The target is an RNA-binding protein from bacteria; the sequence shown may be one domain of it.

Target sequence: MRDVPIDGEMIRLGQFLKLADLIDTGGEAKWRIGAGEVRVNGEVEDRRGRQLFPGDVVSLGDAAARVA

The starting binder is a nanobody, numbered here sequentially along the chain: QVQLVESGGGLVQAGGTLKLSCAASGSIFSIVAMAWYRQAPGKQRELVASINFFGNRNYADSVKGRFTISKDNAENTLYLRMNSLKPEDTAVYYCKALVFESGDFVDYWGQGTQVTVSS

The two are predicted to dock like this:
């Protein structure tokens, strides 16, 4: 699992998925989150605007990244 | 392997306070997040509060302002301080550790501790 640095103290889930290369486009983020495929700290998250902070772990299928 | 042991549950009157503890042992350096869950009879288990590796905390809307999650890294113990308890907080409370090892996430759960809030 890789640490992905962010600019500042917070990033929204949809933005982080693209930043971490877990998805290619914003449209993919919306679809994947809506399908229940994305987890934050092990819990399914259905809000694209979920705020993430350093230490939070995001997973999609077998891929994962930690906000740093 | 991570082992989790909860304590501190009990019977309390509405408006009261309880502090739950969860002692973690074993492969604790692989823990990436810890959380408290609860399950009331006939309901699905729900997240109450979580704390990530860097100490950032998250709470369910139903407990914000009343419950506080914290972790003592020296004692490897997770806490849940529950203030202003209501009968709807009655549930078995579970400690969970999210572990990342060998490319996989694994959940480890404690046995649970009963919290009963009487009116």
């Amino acid at each position: 699992m890789r640490d992905v640095p962010i600019d500042g103290e917070m990033i929204r889930l949809g933005q982080f998925l693209k930043l971490a290369d877990l998805i290619d486009t914003g449209g993919e983020a919306k679809w994947r989150i809506g399908a229940g495929e994305v987890r934050v700290n092990g819990e399914v998250e259905d809000r694209r605007g979920r705020q993430l902070f350093p230490g939070d772990v995001v997973s999609l299928g077998d891929a994962a990244a930690r906000v740093a | 392997q991570v082992q989790l042991v909860e304590s501190g549950g009990g019977l309390v009157q509405a408006g009261g306070t309880l502090k739950l503890s969860c002692a973690a042992s074993g492969s604790i350096f692989s823990i990436v997040a810890m959380a408290w869950y609860r399950q009331a009879p006939g309901k699905q288990r729900e997240l109450v509060a979580s704390i990530n590796f860097f100490g950032n905390r998250n709470y369910a809307d139903s407990v914000k302002g009343r419950f506080t999650i914290s972790k003592d890294n020296a004692e490897n113990t997770l806490y849940l301080r529950m203030n202003s308890l209501k009968p709807e907080d009655t549930a078995v409370y579970y400690c969970k550790a999210l572990v990342f090892e060998s490319g996989d996430f694994v959940d480890y759960w404690g046995q649970g501790t009963q919290v009963t809030v009487s009116s």

Every structure and binding outcome below was computed from predicted interfaces; nothing has been measured in the laboratory.

## Round 1: positions 52, 54 and 98

Three replacements were made together in the starting design, the first parent sequence: asparagine 52 to leucine and phenylalanine 54 to tyrosine, both in CDR2, and leucine 98 to alanine in CDR3. The modelled interaction became much weaker, so the parent sequence stayed. Before the change, the binder's Asn52 hydrogen-bonded to the target's Asp56 and to the backbone of its Pro54, Phe54 lay against the target's Pro54 and Gly55, and Leu98 covered its Asn41 and Gly42. The variant gave no reliable placement, so its new contacts cannot be read. Leucine cannot make asparagine's side-chain hydrogen bonds, which may have contributed, but the three effects cannot be separated.

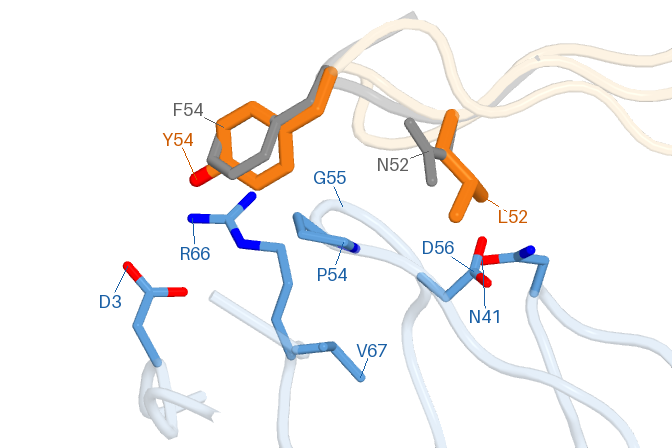
Asparagine 52 to leucine and phenylalanine 54 to tyrosine, with old side chains gray, new ones orange and target residues, including Pro54, Gly55 and Asp56, blue; the variant is laid onto the earlier pose. In every panel, a dashed line is a polar contact in that particular model; the text goes by what most predictions agree on, which may be fewer bonds.

## Round 2: position 98

A single replacement, leucine 98 to glutamate, was tried in CDR3. It left the modelled interaction much weaker and was not kept. In the parent sequence, Leu98 rested on the target's Asn41 and Gly42, in a loop that continues into the acidic Glu43. Again the variant had no dependable pose. Because this was the only edit, the loss can be tied to it: a negative charge in place of a nonpolar side chain probably suits this patch poorly.

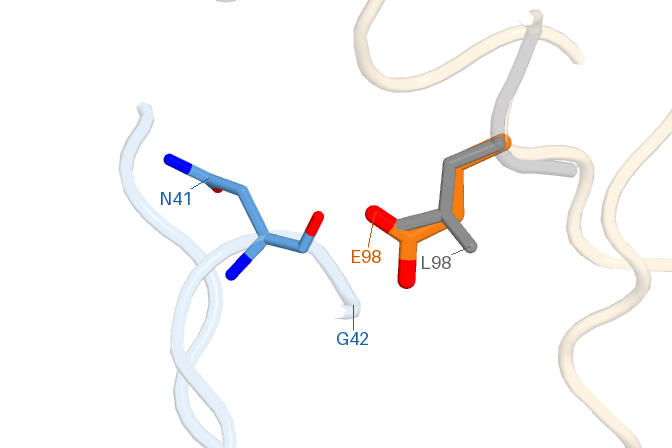
Leucine 98 to glutamate beside the target's Asn41 and Gly42, with the variant laid onto the earlier pose.

## Round 3: position 105

Phenylalanine 105 in CDR3 was replaced by leucine, alone. This time the modelled interaction got stronger, and the variant became the parent sequence. Phe105 had spread over the target's Met1, Val57, Ser59 and Ala64, whereas Leu105 kept firm contact only with Val57. Elsewhere, the binder's framework residue Leu47 settled against the target's Glu43. Leucine is still a nonpolar partner for Val57, but the contact list, shorter at this position, does not explain the gain.

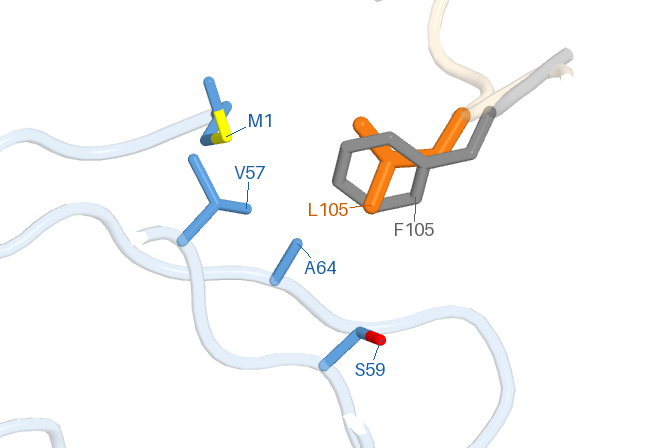
Phenylalanine 105 to leucine near the target's Met1, Val57, Ser59 and Ala64.

## Round 4: positions 54 and 105

Phenylalanine 54 to threonine and leucine 105 to isoleucine were introduced together. The modelled interaction weakened greatly, and the pair was dropped. Thr54 hydrogen-bonded to the backbone of the target's Pro54 and still touched that residue, but lost Gly55. Ile105 made only slight contact with the target's Met1, Val57 and Ala64, where Leu105 had sat firmly on Val57. Reduced nonpolar contact may be part of the reason; which replacement mattered more is unknown.

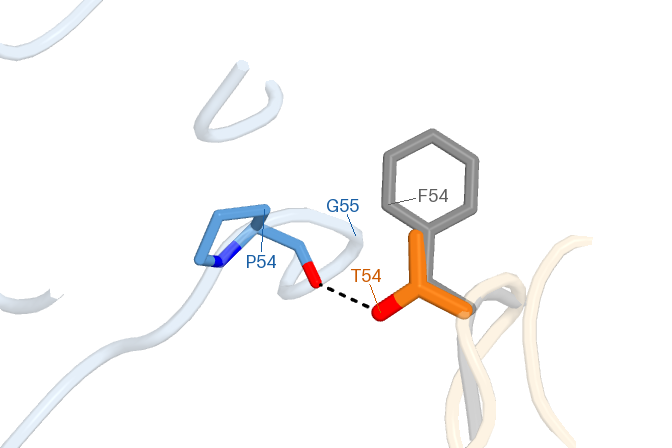
Phenylalanine 54 to threonine at the target's Pro54 and Gly55.

## Round 5: positions 54 and 100

The next pair was phenylalanine 54 to isoleucine in CDR2 and phenylalanine 100 to leucine in CDR3. With both in place the modelled interaction was weaker, and the parent sequence was retained. Ile54 held the same target residues as Phe54, Pro54 and Gly55. Leu100, however, only grazed the target's Met1, which Phe100 had covered well. The smaller, non-aromatic side chain at 100 may have offered Met1 too little surface, although the paired design does not isolate it.

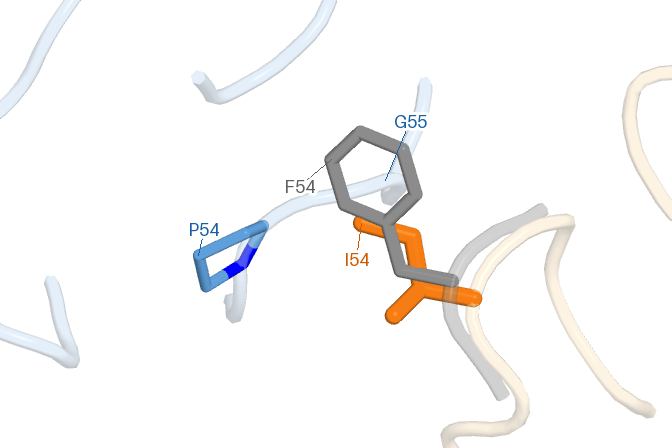
Phenylalanine 54 to isoleucine at the target's Pro54 and Gly55.

## Round 6: positions 52, 54 and 100

Asparagine 52 to serine, phenylalanine 54 to asparagine and phenylalanine 100 to histidine were combined. A weaker modelled interaction followed, and none was carried forward. Ser52 lost the hydrogen bonds of Asn52 and made only light contact with the target's Asn41, Gly55 and Asp56. Asn54 hydrogen-bonded to the backbone of the target's Pro54 and touched Gly55, while His100 stayed on Met1. The binder's Asn56 gained a hydrogen bond to the target's Asp56, and its Lys96 a salt bridge with Glu43, but Leu105 came away from Val57. Serine's shorter side chain may reach these partners less well; the new polar contacts did not make up the overall loss.

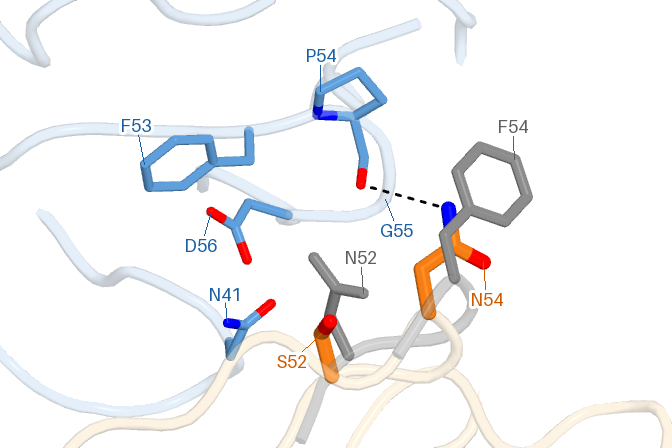
Asparagine 52 to serine and phenylalanine 54 to asparagine, with the target's Asn41, Phe53, Pro54, Gly55 and Asp56.

## Round 7: positions 56 and 100

Two replacements brought in larger aromatic side chains: asparagine 56 to tyrosine in CDR2 and phenylalanine 100 to tryptophan in CDR3. Together they made the modelled interaction stronger and entered the parent sequence. Asn56 had touched only the target's Phe53; Tyr56 reached both Phe53 and Pro54. Trp100 kept the contact with Met1. More aromatic surface against these nonpolar target residues is a plausible reason, though the pair cannot be split.

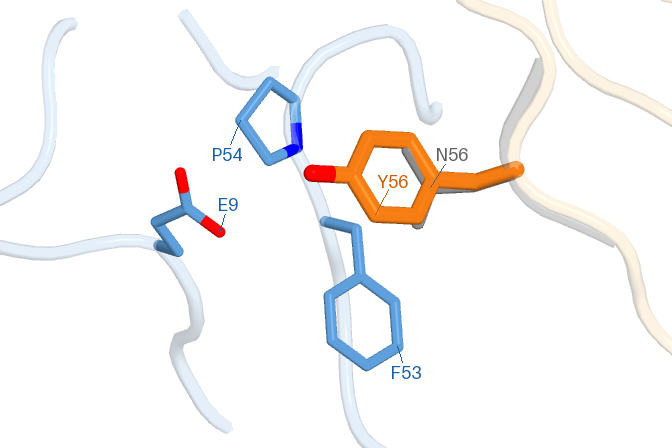
Asparagine 56 to tyrosine near the target's Glu9, Phe53 and Pro54.

## Round 8: positions 33 and 53

Alanine 33 in CDR1 was changed to histidine, and phenylalanine 53 in CDR2 to tryptophan. The result was a weaker modelled interaction, leaving the parent sequence as it was. His33 still sat on the target's Asn41, as Ala33 had. Trp53 added a glancing touch on Arg66 to the slight one Phe53 had made with Gly55. The binder's Lys96 gained a hydrogen bond to the backbone of Asn41, but Leu47 lost Glu43. Greater bulk brought little new contact here, and the contacts alone do not settle the cause.

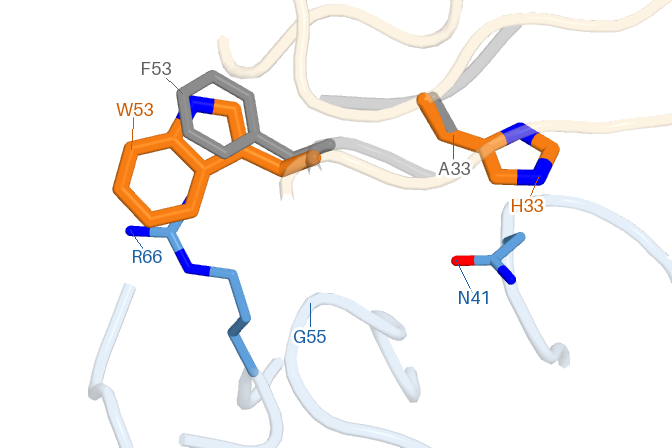
Alanine 33 to histidine and phenylalanine 53 to tryptophan, with the target's Asn41, Gly55 and Arg66.

## Round 9: positions 53 and 54

Neighboring CDR2 residues were replaced: phenylalanine 53 to alanine and phenylalanine 54 to leucine. The modelled interaction was strengthened, and both changes joined the parent sequence. Phe53 had made only slight contact with the target's Gly55, and Ala53 made none that lasted. Leu54 kept the contacts of Phe54 with Pro54 and Gly55. Leucine preserved a nonpolar surface there, but nothing in the contacts accounts for the improvement.

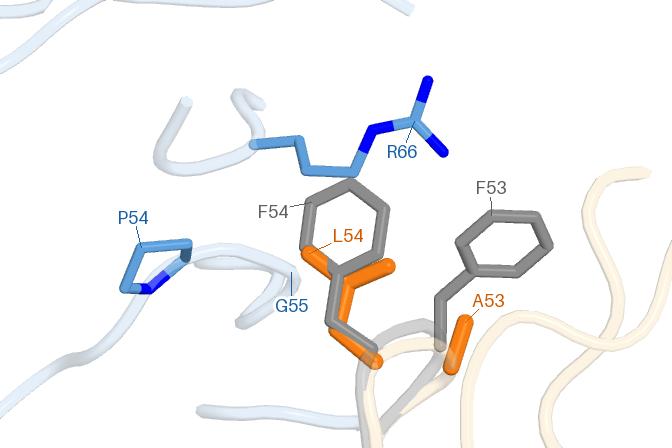
Phenylalanine 53 to alanine and phenylalanine 54 to leucine, with the target's Pro54, Gly55 and Arg66.

## Round 10: positions 28 and 101

Isoleucine 28 to threonine in CDR1 and glutamate 101 to serine in CDR3 were tested together. The modelled interaction was essentially unchanged, and the parent sequence was kept. Neither original side chain had a lasting target contact, and neither did its replacement. With both positions away from the contact surface, a flat result is unsurprising.

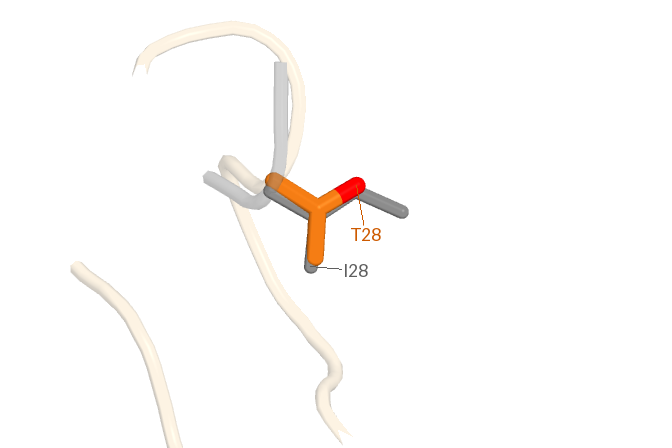
Isoleucine 28 to threonine, with no target residue close enough to be drawn.

## Round 11: positions 28, 57 and 104

Isoleucine 28 to threonine returned, now joined by arginine 57 to proline in CDR2 and aspartate 104 to lysine in CDR3. The modelled interaction became stronger, and all three replacements were carried forward. None of the positions had a lasting target contact before or after. The same change at 28 had made no difference alongside the serine at 101, so it seems unlikely to account for the gain alone. The contacts offer no explanation, and the shares of Pro57 and Lys104 remain unknown.

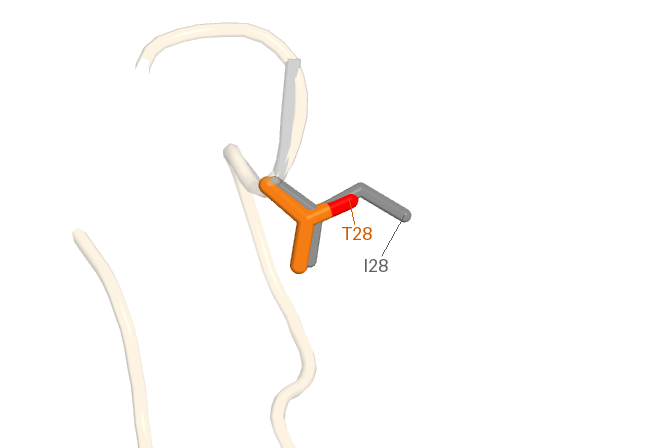
Isoleucine 28 to threonine, again with no target residue close enough to be drawn.

## Round 12: positions 35 and 105

Alanine 35 in CDR1 became lysine, and leucine 105 in CDR3 became tyrosine. The modelled interaction fell off sharply, so neither was kept. Yet the pose showed added contacts: Lys35 formed a salt bridge with the target's Glu43 and a hydrogen bond to the backbone of Asn41, where Ala35 had only brushed Glu43. Tyr105 covered Gly42, Val57 and Ser59 and hydrogen-bonded to Ser59. The binder's Trp100 also gained Ala64, while Leu98 lost Gly42. That one loss hardly explains so large a drop; extra contacts did not mean stronger predicted binding.

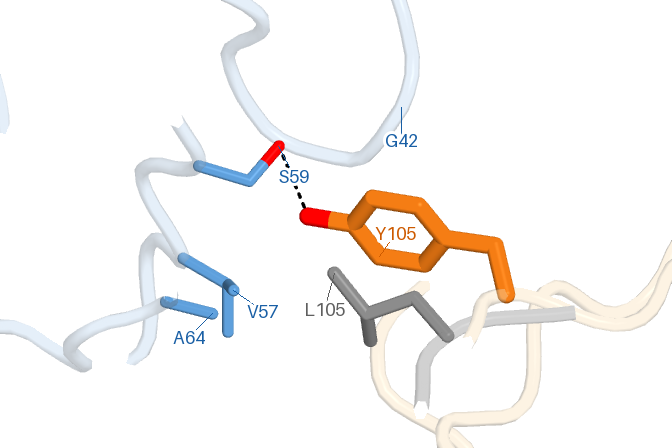
Leucine 105 to tyrosine near the target's Gly42, Val57, Ser59 and Ala64.

## Round 13: positions 52 and 58

Two CDR2 asparagines, 52 and 58, were both replaced by aspartate. A much weaker modelled interaction resulted, and the parent sequence stood. Asn52 had been hydrogen-bonded to the target's Asp56 and to the backbone of Pro54, while Asn58 had touched Arg50 only lightly. No trustworthy pose emerged for the variant. Asp52 would place a negative charge near the target's negative Asp56, a likely source of repulsion, but the contribution of Asp58 cannot be excluded.

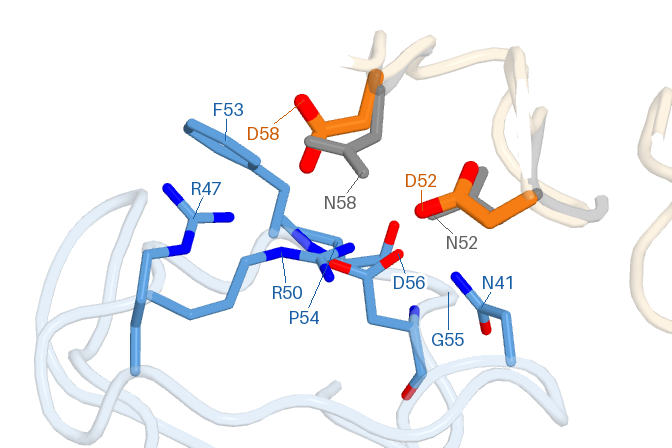
Asparagines 52 and 58 to aspartate, laid onto the earlier pose, with target residues including Arg50, Pro54, Gly55 and Asp56.

## Round 14: positions 32, 33 and 52

Valine 32 to serine, alanine 33 to valine and asparagine 52 to glutamine were made together. The modelled interaction was much weaker, and the set was discarded. Gln52 reproduced the contacts of Asn52 with the target's Pro54, Gly55 and Asp56, and Val33 stayed on Asn41. Ser32, by contrast, had only faint contact with Met1, Val57 and Arg66, where Val32 had sat firmly on Val57. Leu105 gained Ala64, but Tyr56 lost Pro54 and Leu98 lost Gly42. A small polar serine may be a poorer partner for Val57, though the trio hides each share.

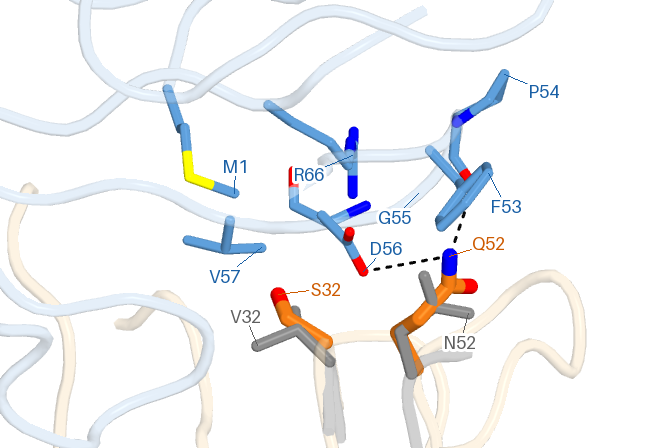
Valine 32 to serine and asparagine 52 to glutamine, with target residues including Met1, Pro54, Asp56 and Val57.

## Round 15: positions 54, 56 and 96

The replacements were leucine 54 to proline, tyrosine 56 to asparagine and lysine 96 to arginine. Overall, the modelled interaction hardly moved, and the parent sequence was left in place. Pro54 and Asn56 on the binder both gave up contact with the target's Pro54, keeping Gly55 and Phe53 respectively. Arg96 hydrogen-bonded to the backbone of the target's Asn41, where Lys96 had made only light contacts. That gain may have offset the losses, but the set cannot prove it.

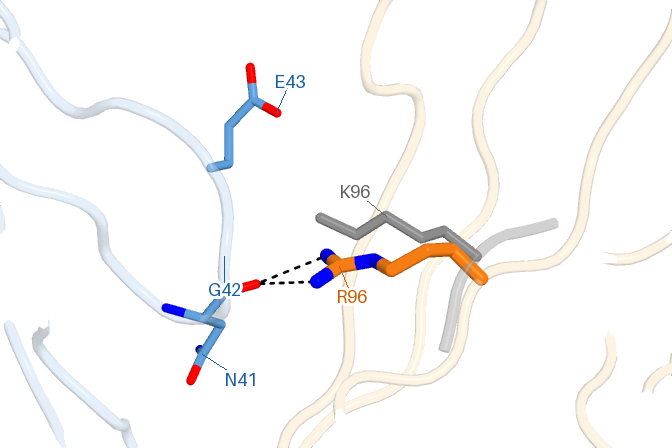
Lysine 96 to arginine beside the target's Asn41, Gly42 and Glu43.

## Round 16: positions 50, 54 and 100

Serine 50 to alanine, leucine 54 to tyrosine and tryptophan 100 to serine were combined. They left the modelled interaction weaker and were set aside. Tyr54 held the target's Pro54 and Gly55 just as Leu54 had, and Ala50 lost only a slight touch on Glu43. The clearer change was at 100, where Ser100 no longer met Met1; Leu105 also let go of Val57. Serine is probably too small and polar to replace tryptophan against Met1, although the other edits may have contributed.

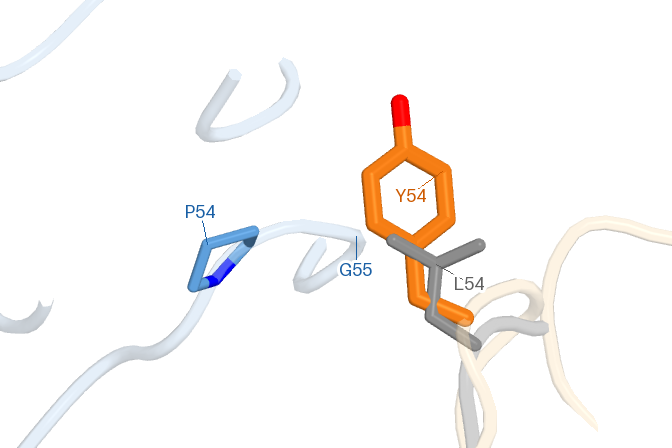
Leucine 54 to tyrosine at the target's Pro54 and Gly55.

## Round 17: positions 50, 52 and 54

Serine 50 to phenylalanine, asparagine 52 to glutamine and leucine 54 to phenylalanine were all placed in CDR2. The modelled interaction became much weaker, and the parent sequence was kept. The binder also moved to a different pose: Phe50 lay against the target's Trp31, Gly34 and Ala35, Gln52 only skimmed Gly34, and Phe54 had no lasting contact. A large aromatic in place of small Ser50 may have favored the shift, but the three edits cannot be told apart.

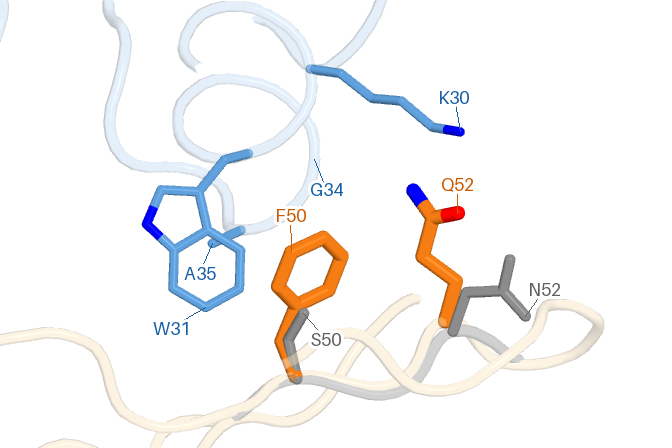
Serine 50 to phenylalanine and asparagine 52 to glutamine, with the old binder laid onto the new pose and the target's Lys30, Trp31, Gly34 and Ala35 drawn.

## The design reached

The best design was the parent sequence from round 11, with a modelled interaction much stronger than that of the starting nanobody. It carries Thr28, Ala53, Leu54, Tyr56, Pro57, Trp100, Lys104 and Leu105.

Final sequence: QVQLVESGGGLVQAGGTLKLSCAASGSTFSIVAMAWYRQAPGKQRELVASINALGYPNYADSVKGRFTISKDNAENTLYLRMNSLKPEDTAVYYCKALVWESGKLVDYWGQGTQVTVSS

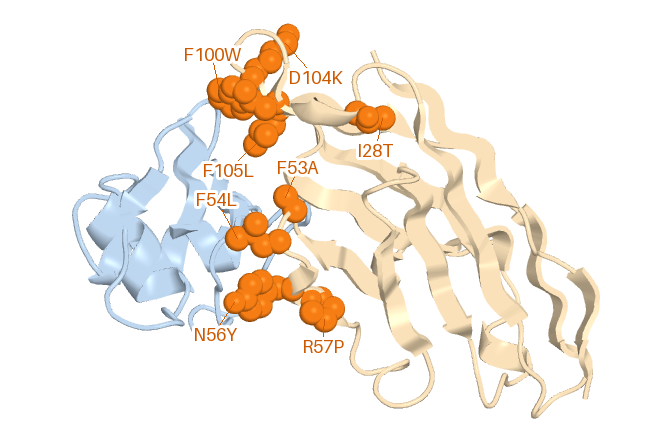
The whole final complex, with the target pale blue, the binder pale orange and the side chains that differ from the start shown as orange spheres.

## What this target wants from a binder

The predictions favor a mostly nonpolar surface with one well-placed polar anchor. That anchor is Asn52, which meets the target's Pro54, Gly55 and Asp56. Leucine, serine, aspartate and glutamine there all appeared in weaker variants, though always with other edits.

Around it, position 54 favors a nonpolar side chain on Pro54 and Gly55, with leucine in the best design. Tyr56 adds contact with Phe53 and Pro54, but its value is less certain, since a set that restored asparagine cost nothing overall. Trp100 suits Met1; leucine, histidine and serine at 100 all came in weaker combinations.

Two lessons rest on single replacements: leucine was better than phenylalanine at 105, facing Val57, and glutamate was a poor substitute for Leu98 over Asn41 and Gly42. Val32 also serves Val57, and small Ala33 fits beside Asn41, though the evidence for both comes from combined edits. Tyr37 and Leu47 meet Glu43 but were never varied.

The predictions advise against acidic side chains at 98 and probably at 52, and urge caution with bulk at 35 and 50. Contact counting is an unreliable guide: some variants gained contacts and weakened, while changes at 28, 57 and 104 helped as a group without touching the target.